# Side-chain substitutions in a nanobody against an HPt domain

The helical site considered here, on an HPt domain-containing protein from a Phycisphaerales bacterium, mixes nonpolar and aromatic side chains with charged and polar ones. A binder must cover the former without stripping the latter of water and leaving them unpartnered. Every structure and binding outcome below was computed, and none was measured.

Target sequence: MGPRPSERDPMTDPKGPAGPIRSEMSSDADMLEIIQMFVDEMPERVAALEDAWRVHDTEALTRVAHQLKGASPGYGYSSVGDAAAILERSLKSADQDLSSVQAQFDHLIDLCSRVVV

Starting nanobody (VHH, 124 residues): QVQLVESGGGLVQAGGSLRLSCAASERPSIFYVLGWFRQAPGKEREFVAAISWRSGSTDYADSVKGRFTISRDNNKNTISLQMNSLKPEDTAVYYCAAEYSSDVGLEEKYVEHWGQGTQVTVSS

The two are predicted to dock like this:
Amino acid sequence: MGPRPSERDPMTDPKGPAGPIRSEMSSDADMLEIIQMFVDEMPERVAALEDAWRVHDTEALTRVAHQLKGASPGYGYSSVGDAAAILERSLKSADQDLSSVQAQFDHLIDLCSRVVV
Amino acid sequence: QVQLVESGGGLVQAGGSLRLSCAASERPSIFYVLGWFRQAPGKEREFVAAISWRSGSTDYADSVKGRFTISRDNNKNTISLQMNSLKPEDTAVYYCAAEYSSDVGLEEKYVEHWGQGTQVTVSS
Repeated sequence: MGPRPSERDPMTDPKGPAGPIRSEMSSDADMLEIIQMFVDEMPERVAALEDAWRVHDTEALTRVAHQLKGASPGYGYSSVGDAAAILERSLKSADQDLSSVQAQFDHLIDLCSRVVV
Repeated sequence: QVQLVESGGGLVQAGGSLRLSCAASERPSIFYVLGWFRQAPGKEREFVAAISWRSGSTDYADSVKGRFTISRDNNKNTISLQMNSLKPEDTAVYYCAAEYSSDVGLEEKYVEHWGQGTQVTVSS
């Protein structure tokens, strides 16, 4: 049931309020349409991550993290790609203890939720 | 959800040709790589060929390079596999597969959608 208790309240989050994450390629007019399509599909990737987390499906988590690691930098979201790579690597060493990767999962979800063109 | 349906399998003599098709039930995301795996009796499923839906870039297993050609038709939501110079060792069930990826890599463990498979039998 649930929204995470860690909603990013400025008073409790040491990083402060998070703003939108714009594409590093947002000034490239030829890329704008495809970047917009990537951003439009991001909620589906987030839902896939959240669903896999809810049911403890480590294989599905690893698959979506791998996909985001591979795709995101090419559309100008290197920070998403980096976070996805960290989660994927952490999942391979977690030995079925998802609590050990909670922070990496939360970070990736946060970044993915804030992407804009 | 995307459904993948293969067609074009059958029996063919060694040295012959066959063309497989895979139809997607709806337009695939431009971020998908689509392609083919095959599984011979008693063997593990192996990669055959892949094509990026967006760019048309391709990749092939070494065992089929020069004999097989993968192509796409964006208007028909299909990919095809032209198989020439067929050998008995090409006998297998061929599976269409789709993976969400920005490159042409197609790895079995990352495939999101599988077809049901179509049998190809190459007789000597």

Numbering is sequential along each chain and follows no antibody scheme. Each trial altered the binder and was compared with its parent sequence, the best design up to that point.

## Trial 1: R54->T

Binder R54, in CDR2, lay against target I34. By the model's reckoning, R54->T gave a weaker binder, and the parent sequence was kept. The variant could not be placed reliably on the target. Threonine may be too short to replace the nonpolar stem of arginine against I34.

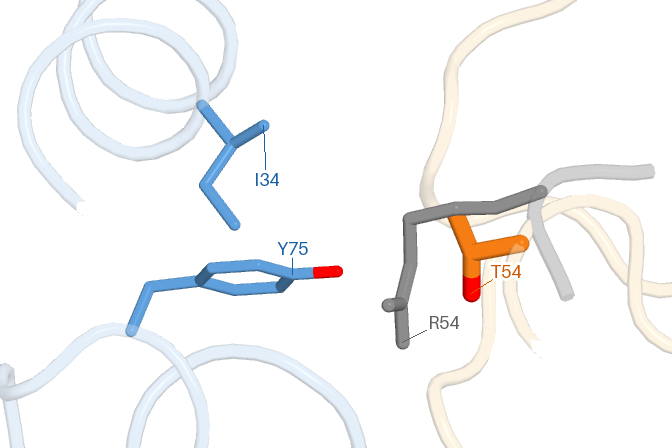
R54->T near target I34 and Y75, with the old side chain gray, the new one orange and target residues blue. Dashes in these pictures mark polar contacts in a single prediction; the text follows the consensus of the predictions, so the two can differ.

## Trial 2: Y100->W

Binder Y100, in CDR3, rested on target R45 and Q67. The computed verdict on Y100->W was a gain, and the variant became the parent sequence. Tryptophan kept those contacts, reached target F38 and A71, and hydrogen-bonded to E41. The indole probably suited this mixed surface by offering both a broader nonpolar face and an NH donor.

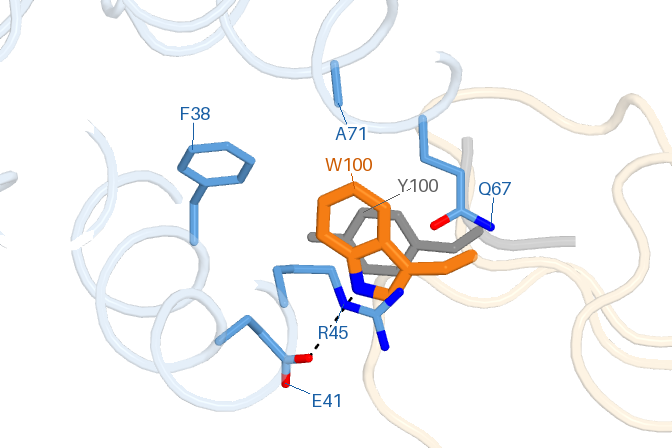
Y100->W with target F38, E41, R45, Q67 and A71.

## Trial 3: F31->L + R54->H

Binder F31, in CDR1, contacted target I34, M37, F38, E41 and Y75. In the current parent, binder R54 met I34 and also hydrogen-bonded to Y75. With both substitutions, the binder was predicted to hold the target far less firmly, and neither was kept. L31 no longer reached I34 or M37, while H54 stayed on I34 but lost the hydrogen bond. Either change could have contributed.

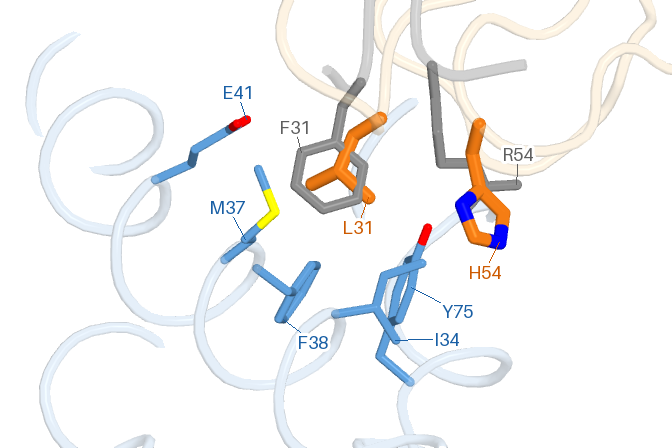
F31->L + R54->H with target I34, M37, F38, E41 and Y75.

## Trial 4: E112->D

Binder E112, in CDR3, formed a salt bridge with target R45. The E112->D variant was expected to bind more strongly and became the parent sequence. D112 paired instead with target R63 and hydrogen-bonded to Q67. With the charge unchanged, the shorter side chain probably positioned its carboxylate better among these polar partners.

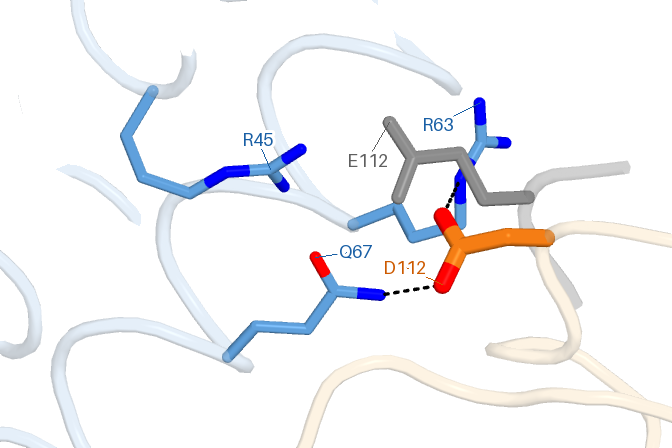
E112->D with target R45, R63 and Q67.

## Trial 5: Y110->F

Binder Y110, in CDR3, lay against target R63 and H66, and a backbone hydrogen bond linked it to Q67. The prediction for Y110->F was essentially unchanged affinity, so tyrosine stayed. Phenylalanine reproduced the same contacts, suggesting that the hydroxyl contributed little.

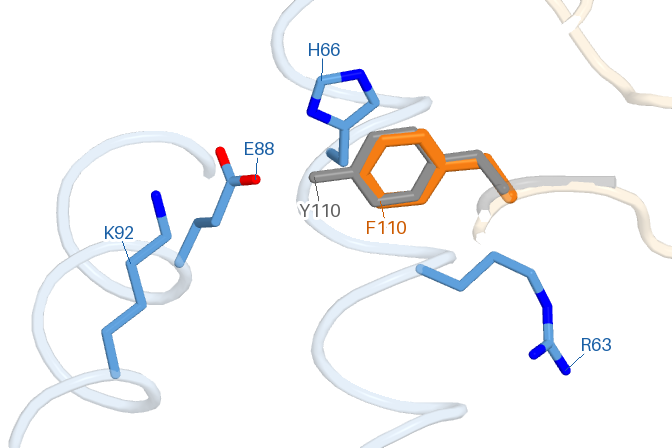
Y110->F with target R63, H66, E88 and K92.

## Trial 6: I30->H + R54->H

Binder I30, in CDR1, covered target I34 and M37, and binder R54 also met I34. The model judged the double variant a weaker binder, and it was set aside. H30 retained only M37, and H54 merely grazed I34. Poorer coverage of nonpolar I34 by the polar imidazoles was a plausible cause, although the substitutions could not be separated.

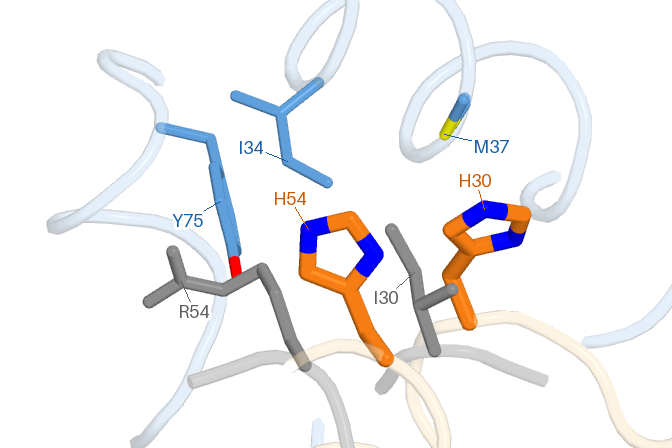
I30->H + R54->H with target I34, M37 and Y75.

## Trial 7: Y110->S

The ring of binder Y110 rested on target R63 and H66, alongside the backbone bond to Q67. Y110->S was computed to be a loss and was not kept. Serine preserved the backbone bond and the R63 contact but fell short of H66. Given the tolerance for phenylalanine, the missing ring was the likely cause.

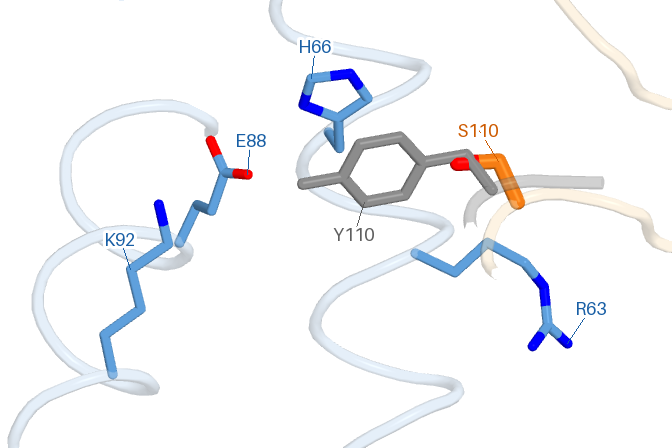
Y110->S with target R63, H66, E88 and K92.

## Trial 8: F31->N + W100->R

Binder F31 sat among target I34, M37, F38, E41 and Y75. Binder W100 now contacted F38, R45, Q67, L68 and A71 and hydrogen-bonded to E41. With F31->N + W100->R, the modelled hold on the target was far weaker, and the parent sequence stood. No dependable complex emerged. Both aromatic groups around F38 had been replaced by polar ones, and a positive charge introduced near R45, but their separate costs were unknown.

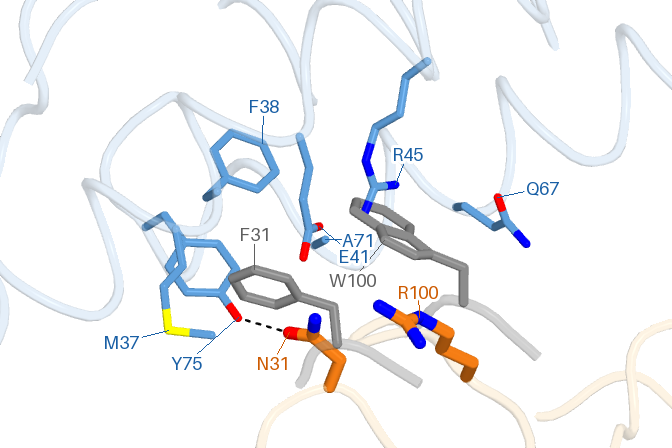
F31->N + W100->R with target M37, F38, E41, R45, Q67, A71 and Y75.

## Trial 9: F31->Y

This substitution added a hydroxyl to binder F31, whose ring touched target I34, M37, F38, E41 and Y75. The variant was expected to bind far more weakly and was discarded. Its position on the target was uncertain, so the explanation remained tentative: a close-fitting, largely nonpolar pocket may have offered the hydroxyl neither room nor a partner.

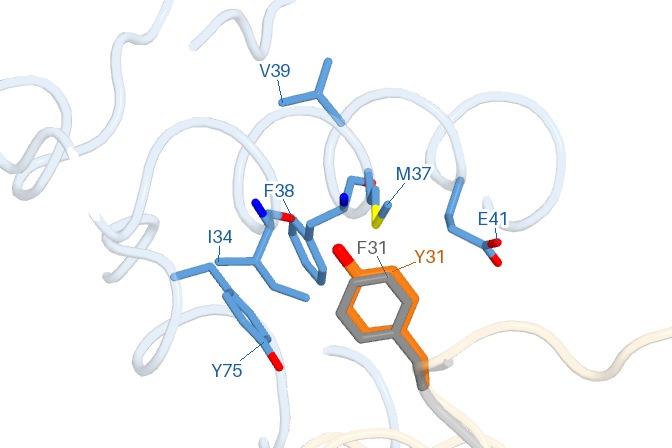
F31->Y, laid onto the parent's pose, with target I34, M37, F38, V39, E41 and Y75.

## Trial 10: Y110->E

Here an acid replaced binder Y110, which lay on target R63 and H66. The predicted outcome was a loss of affinity, and tyrosine was retained. E110 kept H66 and the backbone bond to Q67 but lost R63, forming no salt bridge with it. A new backbone hydrogen bond between binder W100 and target Q67 did not compensate. This position again appeared to prefer an aromatic ring.

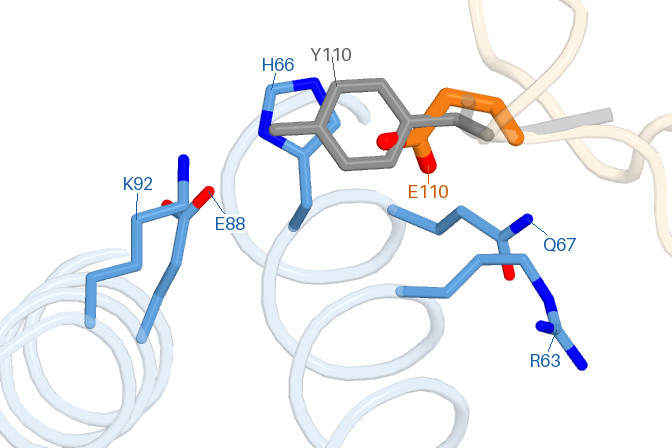
Y110->E with target R63, H66, Q67, E88 and K92.

## Trial 11: S102->G + V111->A

In CDR3, binder S102 contacted target A71 and Y75, while binder V111 only brushed R63. By the model's estimate, the double variant was a stronger binder, and it became the parent sequence. G102 made a backbone hydrogen bond to Y75, A111 remained marginal to the interface, and binder E107 gained a hydrogen bond to target H66. Smaller residues may have let the loop settle more favorably, but neither substitution could be credited alone.

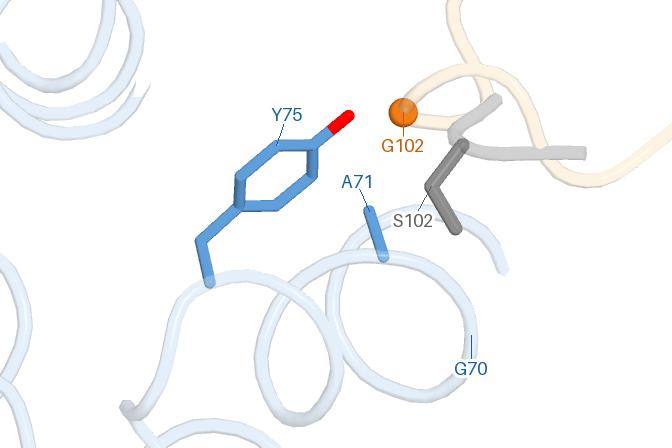
S102->G with target G70, A71 and Y75.

## Trial 12: D103->Y

Binder D103, in CDR3, made only glancing contact with target Y75. The computed verdict on D103->Y was a large loss, and aspartate stayed. Tyrosine touched Y75 just as lightly, so the contacts did not explain the result.

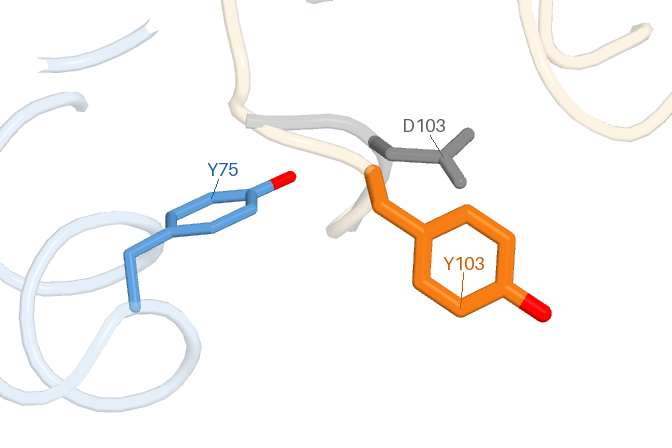
D103->Y with target Y75.

## Trial 13: G102->I

Binder G102 met target Y75 through a backbone hydrogen bond. With G102->I, the binder was predicted to grip the target far less firmly, and glycine was kept. Isoleucine contacted target G70, A71 and Y75, but the backbone bond disappeared, as did the bond from binder E107 to target H66. Its bulk probably displaced the loop.

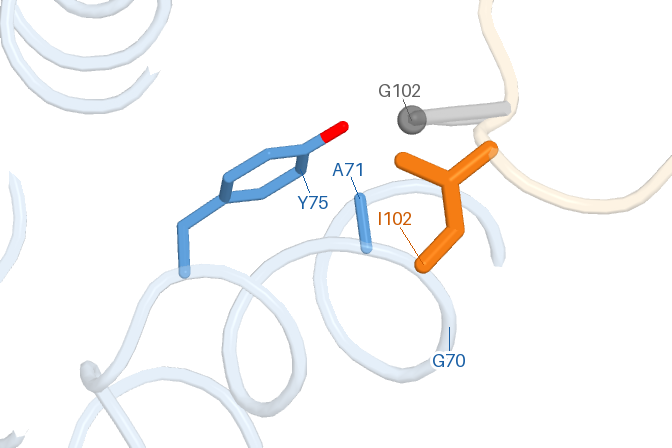
G102->I with target G70, A71 and Y75.

## Trial 14: G102->R

A long, charged side chain next replaced binder G102, the backbone partner of target Y75. Far weaker binding was expected of G102->R, and the parent sequence stood. Arginine lay against target A71, G74 and Y75, again without the backbone bond. Similar outcomes for such different side chains suggested a limit on size or backbone geometry.

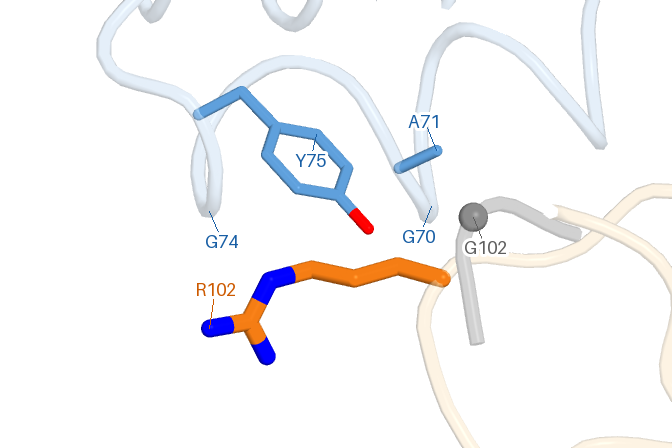
G102->R with target G70, A71, G74 and Y75.

## Trial 15: F31->L + W100->Y

Binder F31 and W100 both contacted target F38 and E41, with F31 extending toward I34 and M37 and W100 toward L68 and A71. The prediction for this pair of substitutions was a large loss of affinity, and it was rejected. The model found no trustworthy binding arrangement. Shrinking both residues probably left the nonpolar surface poorly covered, consistent with trials 2 and 3.

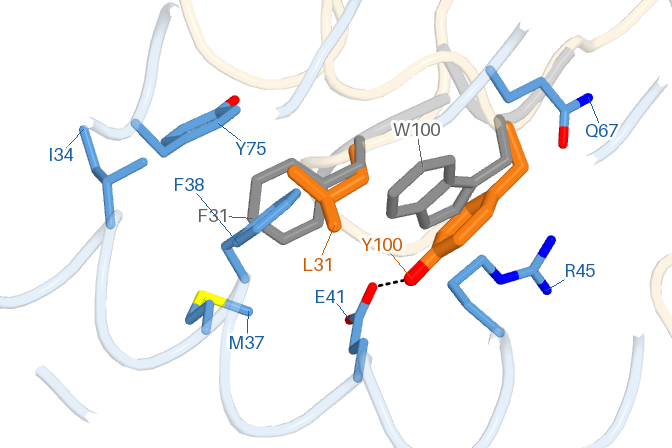
F31->L + W100->Y with target I34, M37, F38, E41, R45, Q67 and Y75.

## The resulting design

The best design came from trial 11 and carried Y100->W + S102->G + V111->A + E112->D. It was predicted to bind far better than the starting nanobody, with a confidently modelled interface.

Final sequence: QVQLVESGGGLVQAGGSLRLSCAASERPSIFYVLGWFRQAPGKEREFVAAISWRSGSTDYADSVKGRFTISRDNNKNTISLQMNSLKPEDTAVYYCAAEWSGDVGLEEKYADHWGQGTQVTVSS

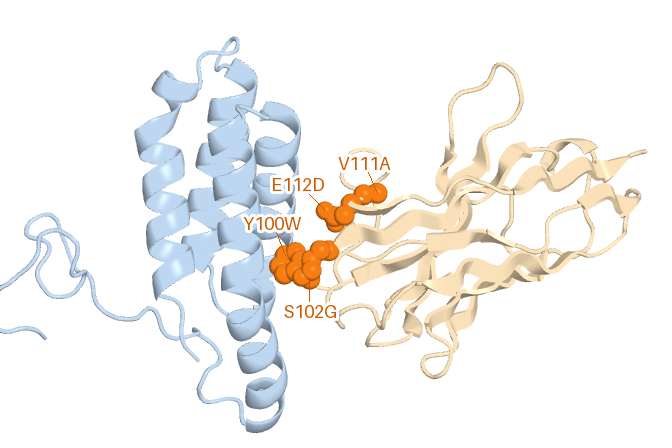
The final complex, with the target pale blue, the binder pale orange and side chains differing from the start as orange spheres.

## What the predictions favored

The predictions favored an aromatic core around target F38: binder F31 toward I34, M37 and Y75, and W100 toward L68 and A71, with a hydrogen bond to E41. Binder I30 and R54 covered target I34, and every variant replacing either fared worse.

On the polar side, they favored an aromatic ring, tyrosine or phenylalanine, at binder position 110 against target R63 and H66, and aspartate at 112 for R63 and Q67. Glycine at 102, adopted together with alanine at 111, accompanied a backbone bond to target Y75. Hydrogen bonds from binder S29 to target E41 and from binder E107 to target H66 were present but not tested directly.

The changes to avoid, according to the model, were tyrosine at binder position 31 or 103, bulky residues at 102, serine or glutamate at 110, and smaller or more polar replacements for the F31 and W100 pair.